# Reading a minibinder interface on a gamma-glutamylcyclotransferase family protein

The target was a gamma-glutamylcyclotransferase family protein from Bacillaceae, possibly a single domain of it, and the starting design was an 88-residue minibinder. All structures and binding effects described here are model predictions, and experiments might show something different.

Target sequence: MNKTFHVFVYGTLRQHEPNHYLLKKAKCLARQCWTYGVLYDTGFRYPAMVSGTKQRVYGELYEVNEDQLKRLDWLEGYEGEGMANEYDRIIQTVYTDSGTVQAYMYVYSPEKVTTLTEIKSGDWKCHKLSKE

Starting binder sequence: MKPKLSRENIEKIAKALRESPRDFVFFDDLTVGDKPVRVMVYFDEDDDVYVVVRPADGPGSGEAILADLSPEAHEELKEALFEQRRRQ

Computed backbone of the complex, before any changes:
Amino acid sequence: MNKTFHVFVYGTLRQHEPNHYLLKKAKCLARQCWTYGVLYDTGFRYPAMVSGTKQRVYGELYEVNEDQLKRLDWLEGYEGEGMANEYDRIIQTVYTDSGTVQAYMYVYSPEKVTTLTEIKSGDWKCHKLSKE
Amino acid sequence: MKPKLSRENIEKIAKALRESPRDFVFFDDLTVGDKPVRVMVYFDEDDDVYVVVRPADGPGSGEAILADLSPEAHEELKEALFEQRRRQ
């Protein structure tokens, strides 16, 4: 019996991004979807979002098994609730063309973004293209 | 630049794979060159091997890089996985 999870990805795990290989064998449920939050540029080669209620962060939705989820946790530096995580893993609503779903996603806490530049479009791929 | 794992690192990974009940292992105590790293080794659903290297003290998502495996290292890791499976 294979337990599965939904994961929303908005940065380096998206299609054609450097870490997408971790999702190569996962089922893509939506190539275009969004969740509420604010997206930030870390100043390195990756973004971070903070959960929110008014702005949108755009991304993709995947179905993963437990082993795939553990690999994503490792990549994002999530060691568990209450640990000194780089990204925290949360569940919240993701909006797709076919409806809504609860999905895991990796977020920064608000204090980690106080000096970062907001990506007003909420779309990491668009942001990278505009910087070129 | 893709990081290149030492012979010693590959031997350690292979040993851990043989002893693991799963098709992946994590390391927090390896080095590449003189830099401490964290490493994840996993086989996907087609038994393709991935060795992922990130700095020990940085975020993983933007700093993780696939290691460059020699054909010999690739075969050694796959053999370790097959040995583990034969012990089931």

The binder laid its sheet against helices of the target. On the third strand, binder Met40 rested on target Arg71 and Trp74, and binder Tyr42 on target Tyr21, Leu22 and Arg71. Binder Phe26, Val52 and Arg54 also met target Trp74, while binder Tyr50, Val52 and Leu66 lay against target Tyr21.

At one edge, binder Asp44, Glu45 and Asp46 gathered around target Lys25. At another, a binder loop carrying Pro59 and Ser61 reached target Tyr46 and Leu75.

Each mutant was made from, and compared with, the best design so far, called the template. Substitutions always refer to the binder.

## 1. Methionine 40 to tyrosine and glutamate 63 to aspartate

Predicted binding was much weaker for this mutant. Binder Met40 had lain against target Arg71 and Trp74, whereas Glu63, in a loop, had no lasting contact. The mutant could not be placed reliably on the target, leaving no new contacts to inspect. Position 40 was the likelier cause, given its place in the interface, but this pair alone could not establish that.

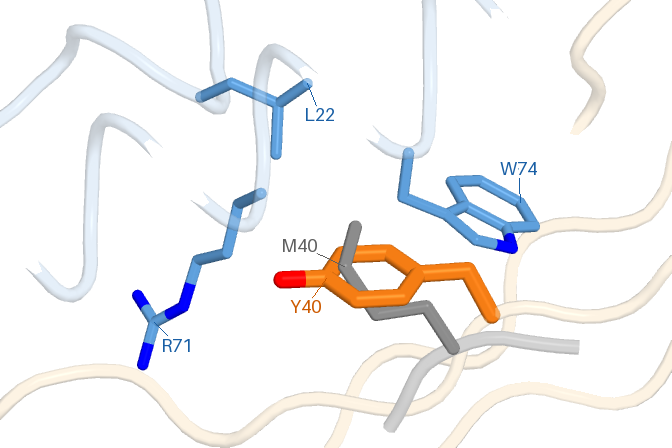
Methionine 40 to tyrosine, with the old side chain in gray, the new one in orange, and target Leu22, Arg71 and Trp74 in blue. The close-ups each come from a single predicted structure, whose polar contacts are dashed; the description keeps to bonds found in a majority of the models.

## 2. Isoleucine 10 to alanine

This substitution left predicted binding essentially unchanged. Position 10 lay in the binder's first helix, and neither side chain engaged the target. Trimming a hydrophobic residue can destabilize a fold, but no cost showed here. The template was kept.

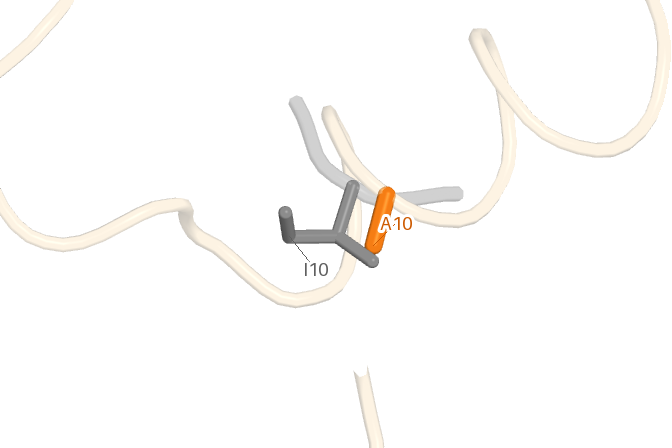
Isoleucine 10 to alanine, with no target residue near enough to draw.

## 3. Aspartate 28 to glycine

The mutant was predicted to bind about as well as the template, which stayed in place. Glycine removed a negative charge and allowed the backbone more freedom, but this loop position made no regular contact with the target before or after.

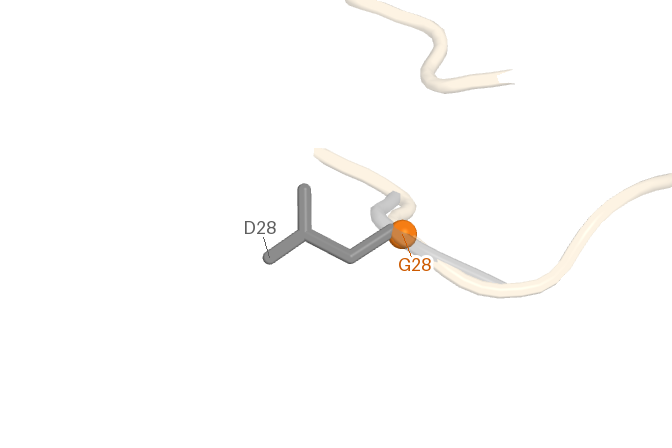
Aspartate 28 to glycine, with no target residue within drawing range.

## 4. Valine 52 to tryptophan and glycine 62 to methionine

Together, these substitutions made predicted binding much weaker. On the fourth strand, binder Trp52 kept valine's contacts with target Tyr21 and Trp74 and added a hydrogen bond to Tyr21. Binder Met62 lay against target Tyr46 and Glu86, where glycine had only grazed Tyr46.

Elsewhere, however, binder Asp44 lost target Lys25, and binder Leu66 lost target Tyr21. The added bulk may have shifted the binder, though neither substitution could be blamed separately. New local contacts did not guarantee a better interface.

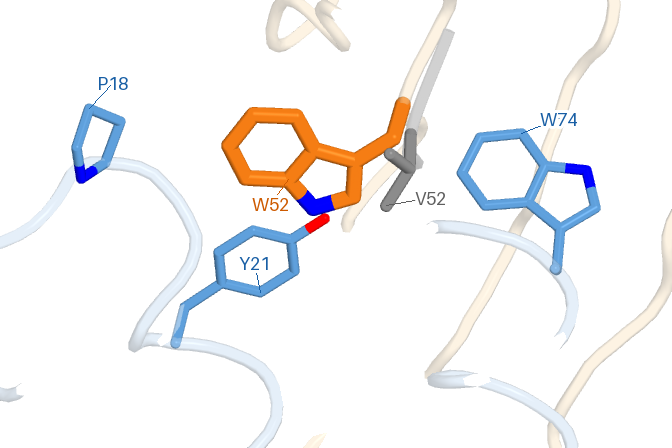
Valine 52 to tryptophan, beside target Pro18, Tyr21 and Trp74.

## 5. Methionine 40 to tyrosine

On its own, this substitution gave much weaker predicted binding. As in the first mutant, no dependable bound arrangement emerged, so Tyr40 was enough to cause the loss without any change at position 63. Methionine's slender, flexible chain probably fitted against target Arg71 and Trp74 in a way that a broad, rigid ring could not.

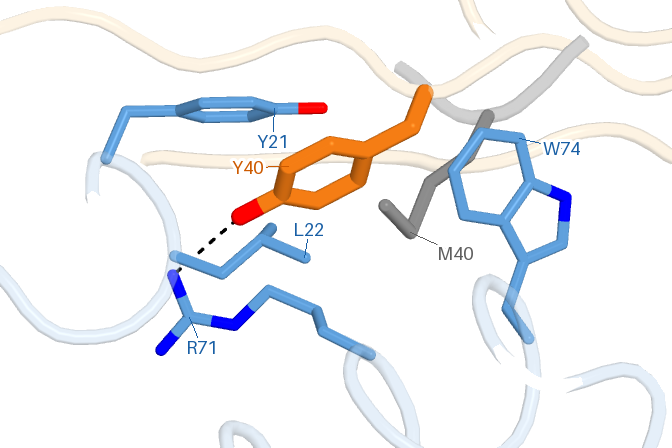
Methionine 40 to tyrosine, among target Tyr21, Leu22, Arg71 and Trp74.

## 6. Aspartate 44 to alanine and serine 61 to phenylalanine

Predicted binding became much weaker. Binder Ala44 gave up aspartate's contact with target Lys25, and nearby binder Asp46 lost its salt bridge to that lysine.

In the loop, the backbone of binder Ser61 had hydrogen-bonded to target Thr12, Asn19 and the backbone of Leu75. Phe61 lay against target Tyr46, Leu75 and Glu76 but made none of those bonds. Polar contacts thus disappeared at both edges, and either loss could have mattered.

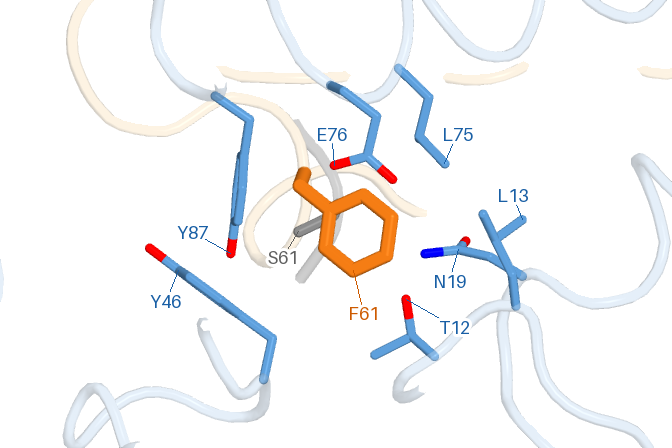
Serine 61 to phenylalanine, with target Thr12, Leu13, Asn19, Tyr46, Leu75, Glu76 and Tyr87.

## 7. Valine 39 to arginine and glutamate 63 to glutamine

This pair was predicted to bind much more weakly. Binder Val39 had only brushed target Trp74, Glu63 had no lasting contact, and the mutant's position on the target was uncertain, so the contacts offered little explanation. Neighbors on a strand point in opposite directions, so Val39 probably faced away from the surface carrying Met40. A charge there may have disturbed the binder's own core, though this was not tested alone.

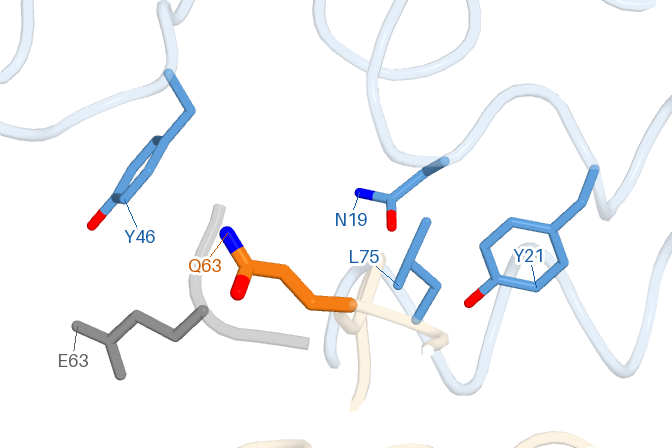
Glutamate 63 to glutamine, with the mutant laid onto the earlier design's pose near target Asn19, Tyr21, Tyr46 and Leu75.

## 8. Phenylalanine 43 to glycine

Predicted binding held roughly level. Binder Phe43, on the third strand, made only marginal contact with target Arg71, and glycine did the same. The ring apparently contributed little directly to the interface. The substitution was not carried forward.

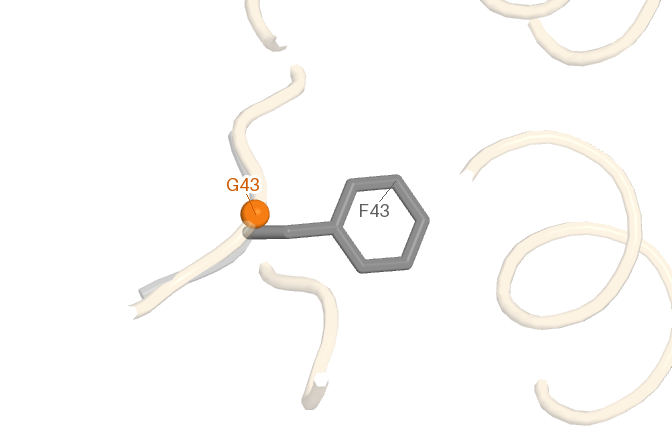
Phenylalanine 43 to glycine, with no target residue close enough to show.

## 9. Valine 39 to phenylalanine and serine 61 to isoleucine

Much weaker binding was predicted for this combination. Binder Phe39 skimmed target Trp74, as valine had. Binder Ile61 settled against target Tyr46, Glu76 and Tyr87 but, like Phe61, lacked serine's backbone hydrogen bonds. A bulky side chain may have held the loop away from its polar partners, although crowding at position 39 could equally have contributed.

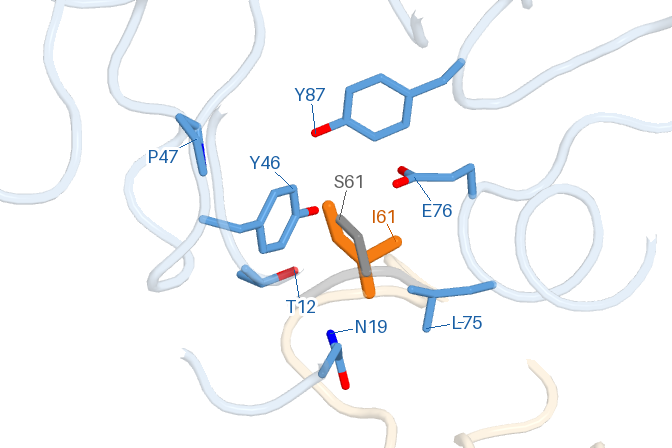
Serine 61 to isoleucine, with target Thr12, Asn19, Tyr46, Pro47, Leu75, Glu76 and Tyr87.

## 10. Tyrosine 42 to serine

The mutant's predicted binding was weaker than the template's. Binder Tyr42 had spread across target Tyr21, Leu22 and Arg71, while serine offered only a hydrogen bond to Arg71. Binder Asp44 also lost its contact with target Lys25, and binder Asp46 its salt bridge. The ring probably both covered a hydrophobic patch and helped position the acidic turn beyond it.

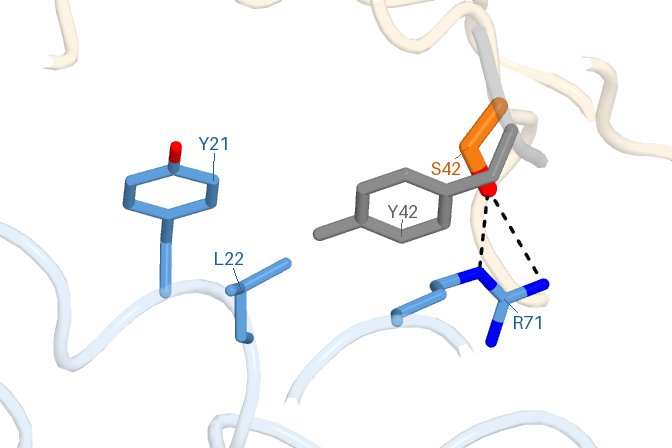
Tyrosine 42 to serine, facing target Tyr21, Leu22 and Arg71.

## 11. Phenylalanine 43 to tyrosine

Adding this hydroxyl group led to weaker predicted binding. Binder Tyr43 remained at the fringe of target Arg71, and binder Asp44 even gained a salt bridge to target Lys24. The contacts did not explain the decline, especially as removing the whole ring had been tolerated.

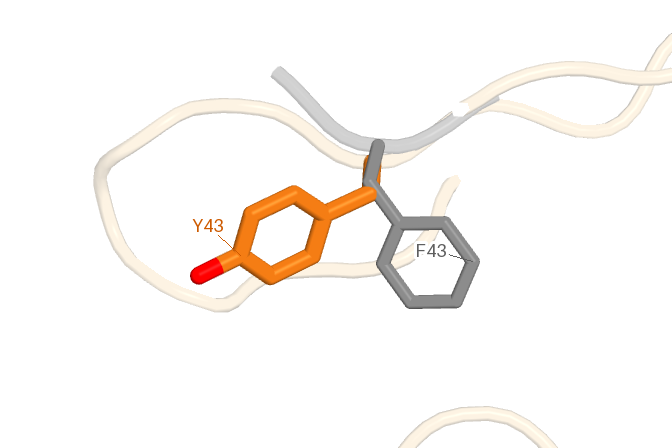
Phenylalanine 43 to tyrosine, with no target residue near enough to include.

## 12. Arginine 22 to histidine and glutamate 45 to lysine

There was no appreciable change in predicted binding. Binder Arg22 had sat near the similarly charged target Lys70, and histidine removed that pairing without forming a stable contact. Binder Lys45 stayed against target Lys25, exchanging glutamate's hydrogen bond to target Gln68 for one to the Lys25 backbone. Both loop positions may have been tolerant, or their effects may have canceled. The starting design remained the template.

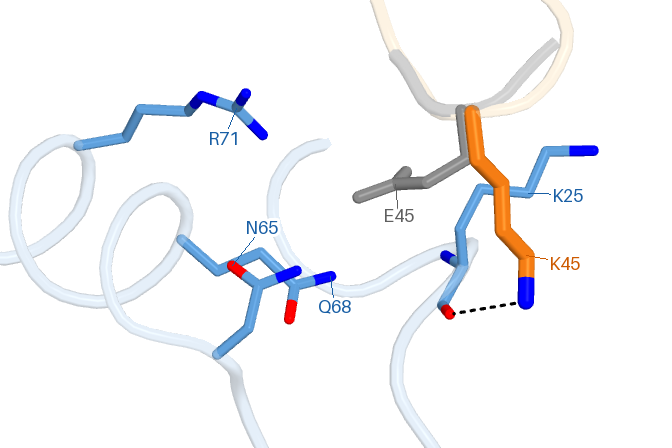
Glutamate 45 to lysine, near target Lys25, Asn65, Gln68 and Arg71.

## 13. Arginine 54 to lysine and serine 61 to proline

Predicted binding was stronger, and this mutant became the template. On the fourth strand, binder Lys54 preserved arginine's packing against target Trp74 and its hydrogen bond to that residue's backbone, while also bonding to the backbone of target Leu75.

Binder Pro61 nestled among target Tyr46, Leu75, Glu76 and Tyr87. It lost serine's hydrogen bonds to target Thr12 and Leu75 but, unlike Phe61 and Ile61, retained the backbone bond to target Asn19. Its compact ring may have stiffened the loop and added packing without displacing it. Because the substitutions came together, neither could take sole credit.

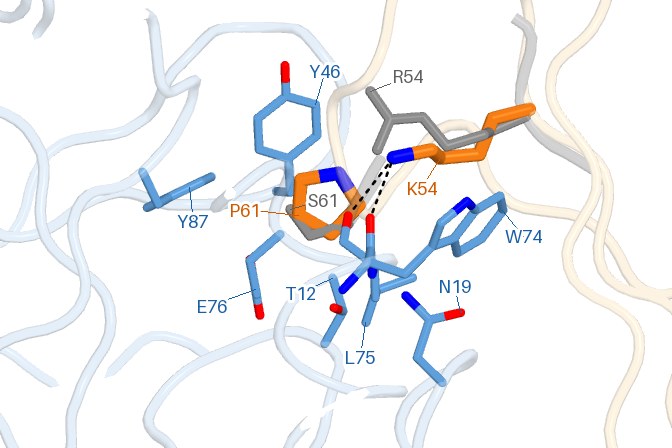
Serine 61 to proline and arginine 54 to lysine, with target Thr12, Asn19, Tyr46, Trp74, Leu75, Glu76 and Tyr87.

## 14. Glycine 58 to asparagine

This substitution made predicted binding stronger and joined Lys54 and Pro61 in the new template. Binder Gly58 had made no lasting contact, and asparagine only grazed target Phe44 and Tyr46. Such light contact hardly explained the gain. Asparagine can adopt many turn conformations while being less flexible than glycine, so it may have steadied the loop leading to Pro61.

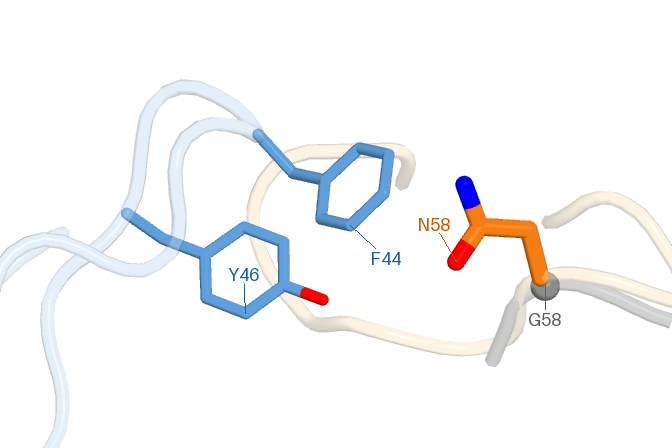
Glycine 58 to asparagine, next to target Phe44 and Tyr46.

## 15. Aspartate 44 to glutamate

Lengthening this side chain gave weaker predicted binding. In the current template, binder Asp44 formed a salt bridge with target Lys24 and rested on Lys25. Glutamate still touched Lys25 but paired with target Arg71 instead.

The backbone of binder Phe43 lost the hydrogen bond to Arg71 that it made in this template, and binder Asp46 lost both its packing and its salt bridge with Lys25. The longer reach seems to have disrupted the local network despite preserving the charge.

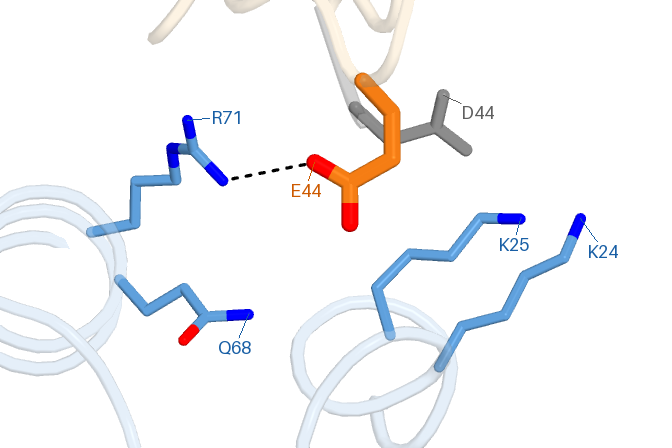
Aspartate 44 to glutamate, among target Lys24, Lys25, Gln68 and Arg71.

## 16. Glutamate 11 to arginine

Reversing this charge left predicted binding about where it was, and the template stood. Neither residue reached the target from the binder's first helix. Binder Glu45 and Asp46 no longer packed against target Lys25, which suggested that this edge packing could vary at little cost when the Asp46 salt bridge survived.

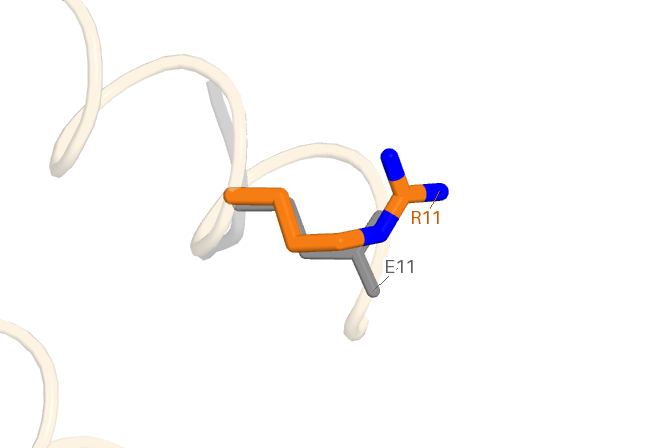
Glutamate 11 to arginine, with no target residue close enough to draw.

## 17. Tyrosine 42 to tryptophan

The larger ring was predicted to bind more weakly. Binder Trp42 covered the same target residues as tyrosine, namely Tyr21, Leu22 and Arg71. However, binder Phe43 lost its backbone hydrogen bond to Arg71, and binder Asp46 its packing against target Lys25. Taken with the serine mutant, this suggested that tyrosine was large enough to cover the patch without displacing its neighbors.

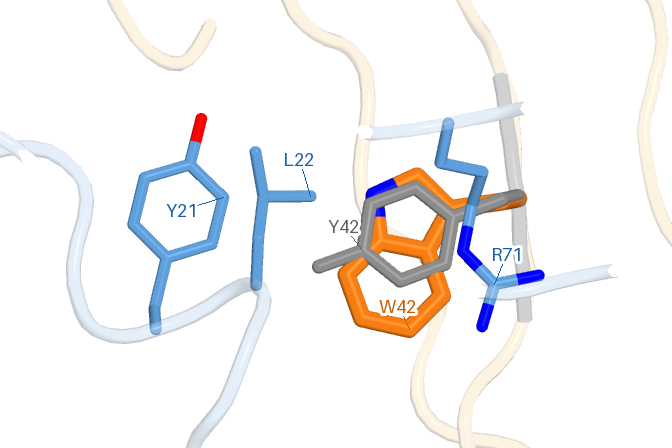
Tyrosine 42 to tryptophan, against target Tyr21, Leu22 and Arg71.

## 18. Methionine 40 to aspartate

Predicted binding was much weaker with this substitution. The mutant had no reliable placement on the target, even though aspartate could in principle pair with target Arg71. A short, charged side chain probably could not replace methionine's nonpolar contact with target Trp74, and would be costly to bury. With the tyrosine result, this pointed to a need for both suitable shape and hydrophobic character.

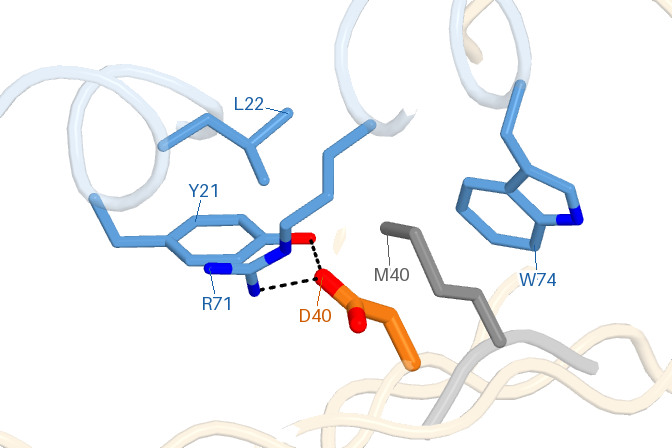
Methionine 40 to aspartate, with target Tyr21, Leu22, Arg71 and Trp74.

## The best design

Mutant 14 was the best overall, carrying arginine 54 to lysine, glycine 58 to asparagine and serine 61 to proline. Its interface was modelled with confidence, and its predicted binding was stronger than that of the starting design.

Final binder sequence: MKPKLSRENIEKIAKALRESPRDFVFFDDLTVGDKPVRVMVYFDEDDDVYVVVKPADNPGPGEAILADLSPEAHEELKEALFEQRRRQ

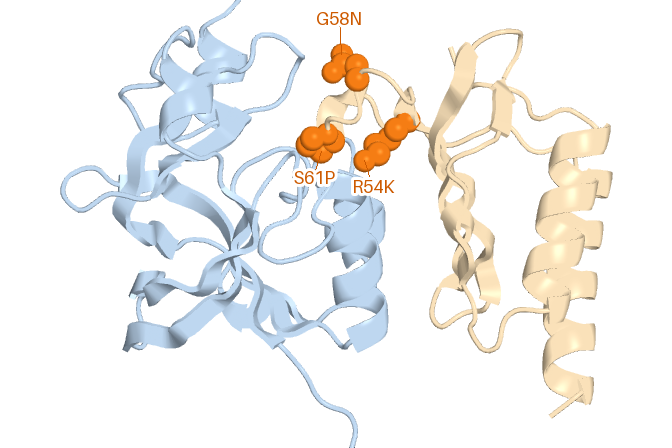
The whole final complex, with the target in pale blue, the binder in pale orange, and side chains that differ from the start as orange spheres.

## What this target wants from a binder

The predictions favored a closely fitted, largely hydrophobic sheet over target Tyr21, Leu22, Arg71 and Trp74. Binder position 40 did best with flexible, nonpolar methionine, while tyrosine and aspartate carried large penalties. At position 42, tyrosine outperformed both a smaller and a larger residue. Binder Phe26, Tyr50 and Val52 completed this surface, though none was tested alone.

Beside target Lys24 and Lys25, the predictions favored short acidic side chains, with aspartate preferred to glutamate at binder position 44 and the Asp46 salt bridge intact. Near target Asn19, Tyr46 and Leu75, they favored asparagine at binder position 58, and compact proline at 61 in combination with lysine at 54, which bonded to the target backbone.

The changes to avoid were chiefly those that misfitted the central patch or gained local contacts at the expense of neighboring ones. Tyrosine at binder position 43 was also disfavored, as were larger residues at 39, 52 and 62 and phenylalanine or isoleucine at 61, although these last appeared only in pairs. The substitutions tried at positions 10, 11 and 28, away from the target, made little difference to predicted binding.